# Nanobody replacements against a Pseudomonas Arm DNA-binding domain-containing protein

Target, an Arm DNA-binding domain-containing protein from Pseudomonas: MGTRMPLTALQVKNAAPRERDYGLADGGGLFLWIRAAGGKSWRFRFRLDAKQSHISLGTVDKVTLAQARGGCARFRRRLLRSYYQ

Starting nanobody, numbered sequentially: QVQLVESGGGLVQAGGSLRLSCAVSGRTSSTLAAGWFRQAPGKEREFVATIFVSFGIALYADSVKGRFTISRDTAKNMVFLQMNSLKIEDTALYYCAVDSLDEPTGDDPESEYNYWGQGTQVTVSS

The predicted pose of the binder on its target:
Amino acid sequence: MGTRMPLTALQVKNAAPRERDYGLADGGGLFLWIRAAGGKSWRFRFRLDAKQSHISLGTVDKVTLAQARGGCARFRRRLLRSYYQ
Amino acid sequence: QVQLVESGGGLVQAGGSLRLSCAVSGRTSSTLAAGWFRQAPGKEREFVATIFVSFGIALYADSVKGRFTISRDTAKNMVFLQMNSLKIEDTALYYCAVDSLDEPTGDDPESEYNYWGQGTQVTVSS
């Protein structure tokens, strides 16, 4: 399957809590995590040694969509550079 | 804004150890990574180590792997560089640097960091 459409700033703002925690993908391993109790945060999903890992960048009130995309790209670039110097 | 103050530099014999500290103050909640760079006389500033502050994932230049360890104390907003088995080639001015998500950055190792300290001198003698 192809890549789903990236998130918009409006979609991030309007994402509402549900009965359970859920995620909305932006692409490149970045996704918005919405807690059932309220609150939204950015997470990066990546693979290391054939295992999937996640890191959290911070909440949407501290980190914008543009900043989250930049952070994800910077993290990936540094990780790749470390293995292919 | 973010302010950085390095300490712990000095004169040490080859094979010895030093621990550098970096106190990070100001707006620290948006920090993605903190790192160390160094500049020897007549050379360009080079990457040494970085740590992704919230995750504790550390990356190192090949020249220091196995000898240097970067760490942080997030409660105190401190970053450390433990330098063991020091060589004469490690002599340099060591800078602490921060990559803050509040600022755009470039794509090169050095330009990825928006805030810099004034540096602390490490001199390794034979």

All structures, and all judgments of whether binding rose, fell or held, were computed rather than measured.

## CDR3 and the arginine-rich helix

T105Y, in the nanobody's CDR3, scored below the starting design. Thr105 had rested against the target's Arg74, whereas the tyrosine found no lasting partner. The larger ring may have fitted poorly where a short side chain had served.

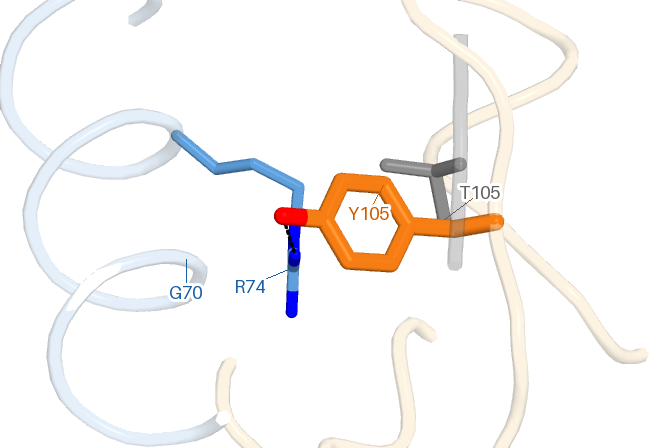
T105Y beside target Gly70 and Arg74, with the old side chain gray, the new one orange and target residues blue. Only one of the repeated predictions is pictured each time, with dashes for its possible hydrogen bonds; the discussion ignores those that don't recur across predictions.

D99Q, also in CDR3, was strongly disfavored by the calculation. Asp99 had formed salt bridges with target Arg74 and Arg78, and the mutant could not be placed reliably on the target. Glutamine is longer and uncharged, so a short acid between these arginines was probably an anchor.

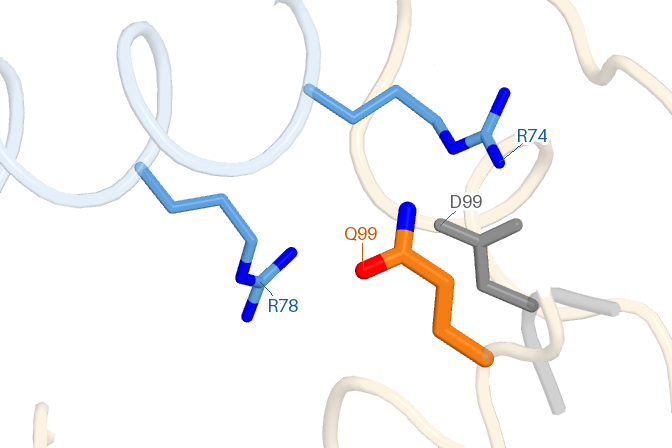
D99Q with target Arg74 and Arg78.

## CDR2 and the hydrophobic patch

I57F, in CDR2, was expected to enhance affinity and became the running best. Ile57 had packed only against target Phe75, while phenylalanine also reached Leu48 on a strand and Leu79 on the helix. The broad ring seemed to cover more of the nonpolar surface between them.

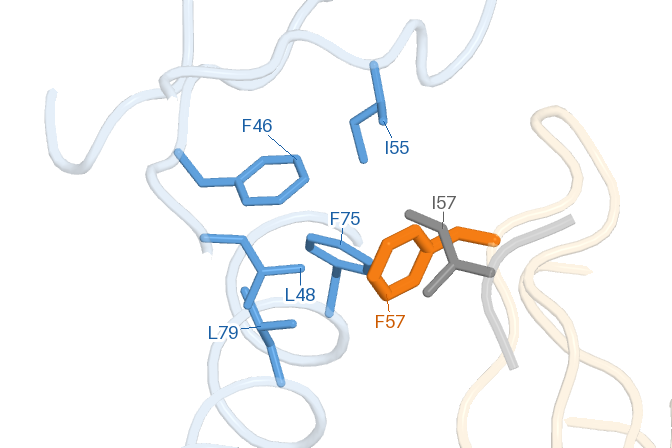
I57F among target Phe46, Leu48, Ile55, Phe75 and Leu79.

## The charged contacts and their neighbors

L32A in CDR1 with E112M in CDR3 scored far below the running best. Leu32 had lain against target Gly71 and Arg74, and Glu112 had made salt bridges with Arg77, Arg78 and Arg81. No dependable complex emerged. Lost packing and lost charge were both plausible causes, and this mutant could not separate them.

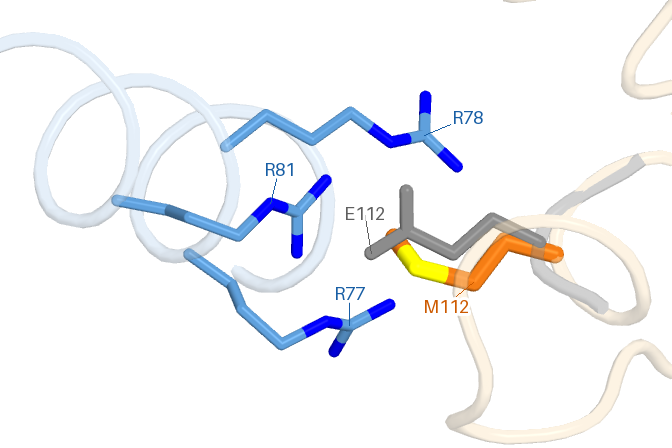
E112M laid onto the earlier design's pose, with target Arg77, Arg78 and Arg81.

The calculation also strongly disfavored E112W. With this replacement alone, the binding arrangement became uncertain. Tryptophan can stack against arginine, but here its bulky, neutral ring apparently could not substitute for a carboxylate within a cluster of positive charges.

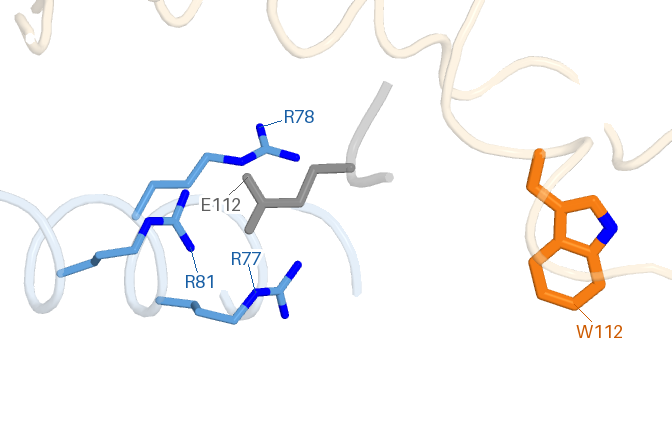
E112W laid onto the earlier design's pose, with target Arg77, Arg78 and Arg81.

The CDR3 mutant D99W, P104D and E112Y was expected to reduce affinity sharply. Aromatic rings replaced both acids that had paired with target Arg78, while Pro104 had only grazed Arg74. The model settled on no trustworthy placement, suggesting that a new acid at 104 could not make up for those removed.

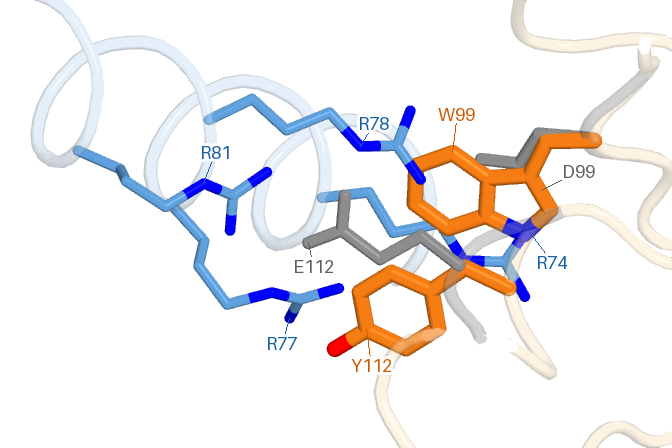
E112Y and D99W laid onto the earlier design's pose, with target Arg74, Arg77, Arg78 and Arg81.

## CDR2 along the helix

L59E in CDR2 with D107E in CDR3 scored below the running best. Leu59 had packed against target Arg78, Leu79, Ser82 and Tyr83. Glutamate kept only Ser82, to which it hydrogen-bonded, and the nanobody's Phe57 lost Leu48 and Phe75. Glu107 preserved the salt bridge that Asp107 had made with Arg77, so the charge introduced at 59 was the likelier cause.

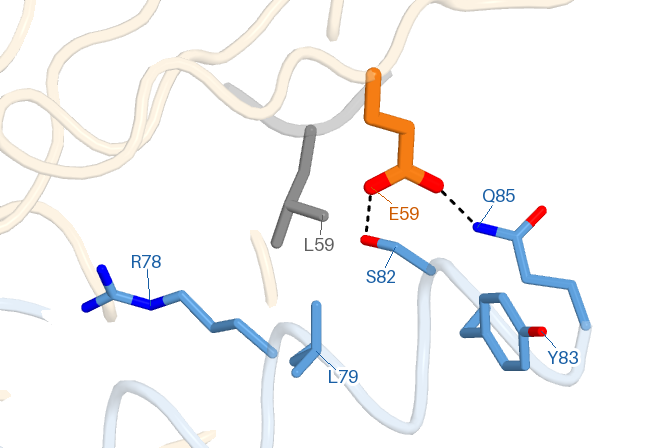
L59E with target Arg78, Leu79, Ser82 and Tyr83.

F57N was heavily disfavored by the calculation. Where phenylalanine had covered target Leu48, Phe75 and Leu79, asparagine merely brushed Leu79, and the nanobody's Leu59 slipped off Arg78. A small polar amide seemed ill suited to this oily surface, in line with the order phenylalanine, isoleucine, asparagine seen at this position.

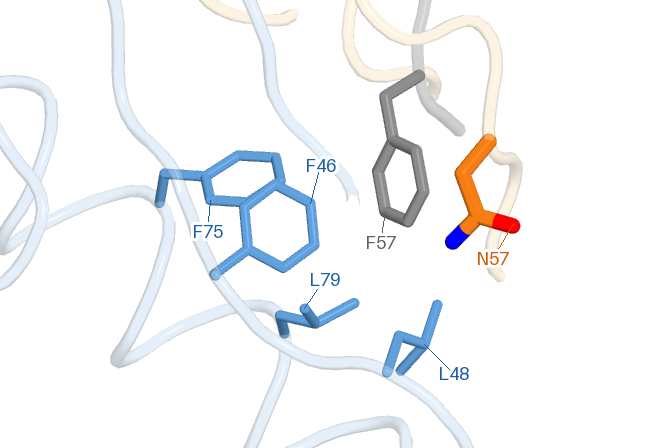
F57N near target Phe46, Leu48, Phe75 and Leu79.

## CDR1 and CDR3 around Arg74

L32Y in CDR1, together with D107E and N114H in CDR3, scored above the running best, and all were carried forward. Leu32 had touched target Gly71 and Arg74, but Tyr32 held no consistent contact in this model. Position 107 traded its Arg77 salt bridge for a backbone hydrogen bond with Arg81, and 114 had no regular partner before or after. These contacts did not explain the gain, and no single replacement could be credited.

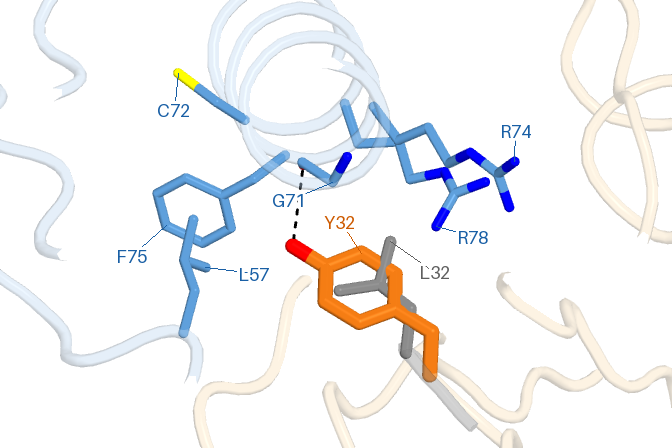
L32Y with target Leu57, Gly71, Arg74 and Phe75.

The calculation favored T31I in CDR1 with S100R in CDR3, making this mutant the running best. Neither threonine nor isoleucine at 31 engaged the target steadily. Arg100 made a backbone hydrogen bond with target Arg74 that Ser100 had lacked in the preceding design. The nanobody's Leu101 gained packing against Val63 and Gln67, and its Tyr113 against Arg78. The pair may have helped by settling the loops rather than through direct side-chain contacts.

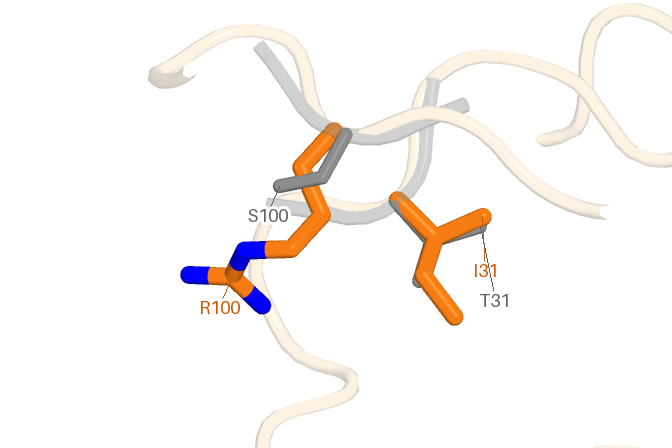
T31I and S100R, with no target residue close enough to be drawn.

## Packing across the strands and helix

F55L in CDR2, combined with L101G and P104H in CDR3, fell far below the running best. Phe55 had packed against target Ile55 and Phe75, Leu101 against Val63 and Gln67, and Pro104 had scarcely reached Arg74. The mutant gave no credible complex. Glycine removes a side chain entirely, and both it and the loss of proline could loosen CDR3, though the cause was not isolated.

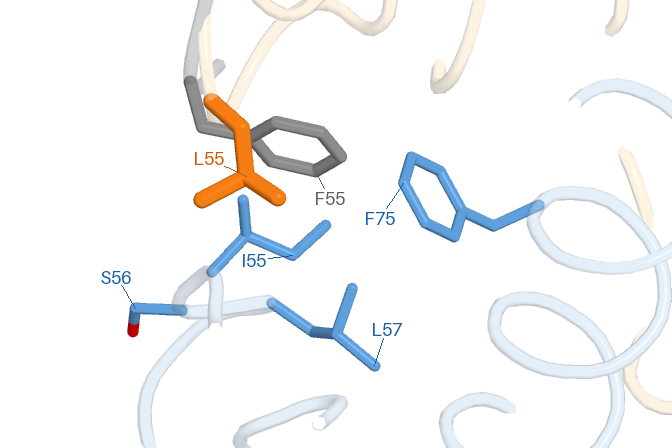
F55L laid onto the earlier design's pose, with target Ile55, Ser56, Leu57 and Phe75.

F52Y in CDR2 with L101F in CDR3 was expected to reduce affinity. Tyr52 stayed against target Phe75 but hydrogen-bonded to Arg78, where Phe52 had packed. Phe101 kept Val63 and exchanged Gln67 for Leu57, while the nanobody's Glu103 lost its backbone hydrogen bond with Arg74. Either enlarged side chain might have disturbed a close fit.

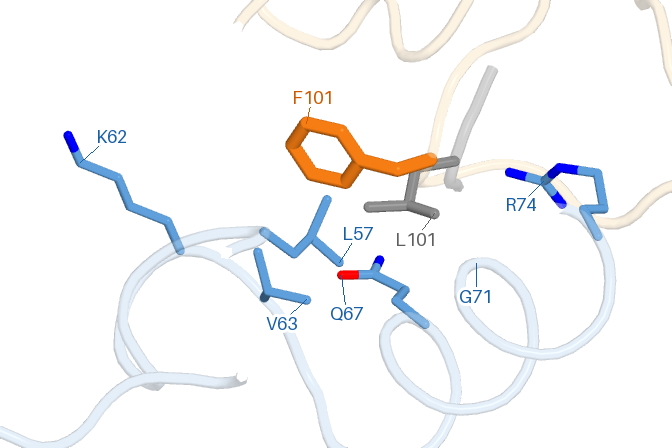
L101F with target Leu57, Val63, Gln67 and Arg74.

Y32F, F57I and L101Y, spread over the three CDRs, were strongly disfavored. In the running best, Tyr32 had packed against target Leu57, Gly71 and Arg74 and hydrogen-bonded to the Gly71 backbone. Phenylalanine kept the packing but, lacking a hydroxyl, lost the bond. Ile57 retained Phe75 while giving up Phe46 and Leu79, and Tyr101 touched Val63 and Gln67 as leucine had. The earlier gain from I57F suggested that reversing it accounted for part of the drop.

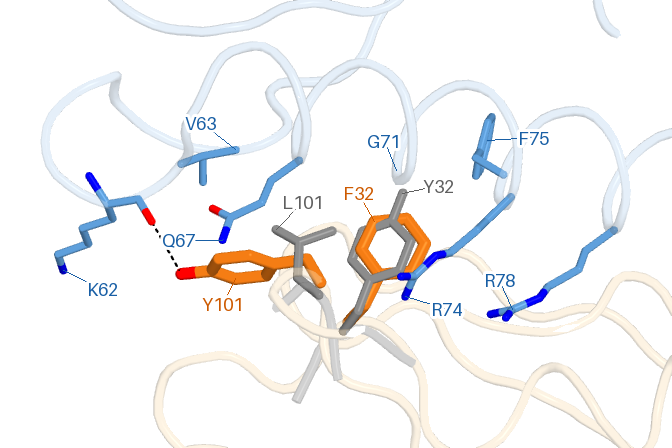
Y32F and L101Y with target Val63, Gln67, Gly71 and Arg74.

## The helix face from Arg74 to Ser82

L59S, in CDR2, scored far below the running best. Leucine had packed against target Arg78, Leu79 and Ser82. Serine kept Ser82 and hydrogen-bonded to the Arg78 backbone, but lost the rest of that packing. As with glutamate here, a new hydrogen bond apparently did not repay the loss of nonpolar contact.

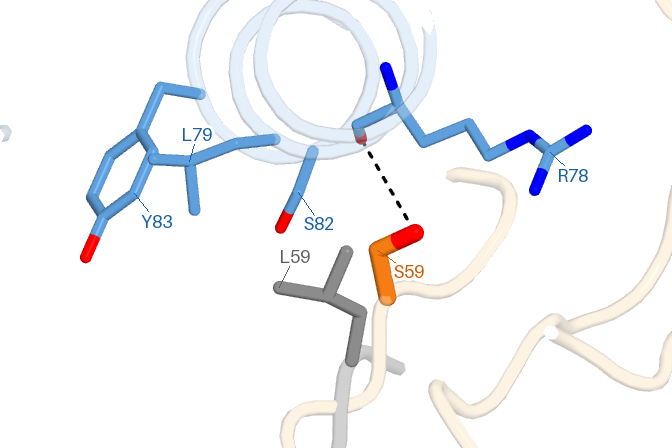
L59S with target Arg78, Leu79, Ser82 and Tyr83.

The calculation disfavored F55L in CDR2 paired with E112Q in CDR3. Leu55 kept the contacts with target Ile55 and Phe75 and added Phe44 and Leu57, although the nanobody's Phe57 lost Leu79. Gln112 retained the backbone hydrogen bond with Arg78 and lay against Arg77, but the salt bridges with Arg77, Arg78 and Arg81 were gone. Lost charge was the more likely cause. Glutamine's resemblance to glutamate may explain why this mutant kept a defined pose when others altered at 112 had not.

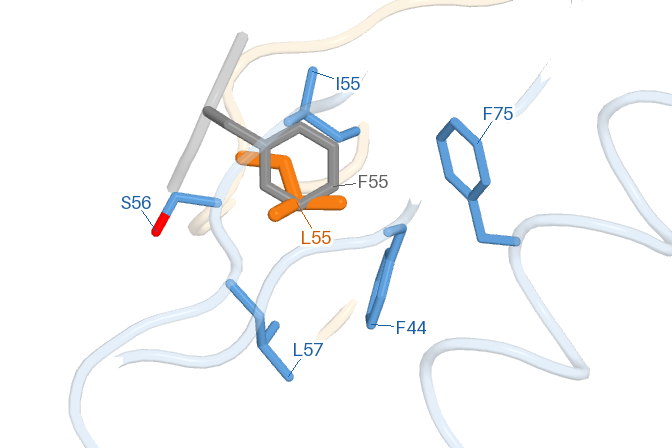
F55L with target Phe44, Ile55, Leu57 and Phe75.

P104N, in CDR3, scored about level with the running best and was not kept. Proline and asparagine each only skimmed target Arg74, so this position seemed to contribute little directly.

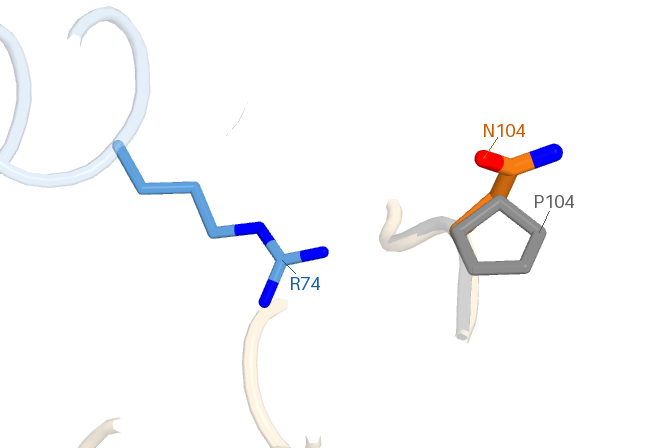
P104N beside target Arg74.

## What the predictions favored

The best design overall carried T31I, L32Y, I57F, S100R, D107E and N114H. It scored far above the starting nanobody, and its interface was modelled with confidence.

Its sequence was: QVQLVESGGGLVQAGGSLRLSCAVSGRTSSIYAAGWFRQAPGKEREFVATIFVSFGFALYADSVKGRFTISRDTAKNMVFLQMNSLKIEDTALYYCAVDRLDEPTGEDPESEYHYWGQGTQVTVSS

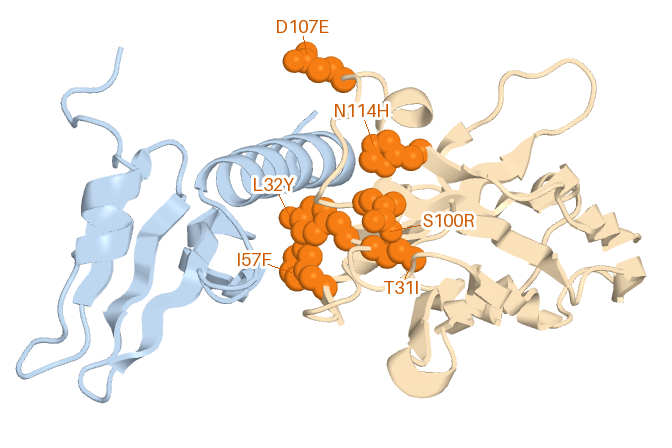
The whole complex, with the target pale blue, the nanobody pale orange and side chains that differ from the start as orange spheres.

The predictions favored acids facing the target's arginine-rich helix: Asp99 against Arg74 and Arg78, and Glu112 against Arg77, Arg78 and Arg81. Every mutant that neutralized either acid scored lower.

Beside these charges, they favored nonpolar packing from CDR2. This meant an aromatic Phe57 over target Phe46, Phe75 and Leu79, and Leu59 along Arg78, Leu79 and Ser82. The nanobody's Phe52 and Phe55 also met Phe75, and its Leu101 covered Val63 and Gln67, though these positions were only changed in combinations. Tyr32 offered both a ring and a hydroxyl near target Gly71, but like Ile31, Arg100, Glu107 and His114 it was favored only as part of a group.

The calculations argued against neutral side chains at nanobody positions 99 and 112, polar ones at 57 and 59, and a bulky tyrosine at 105, while position 104 tolerated asparagine.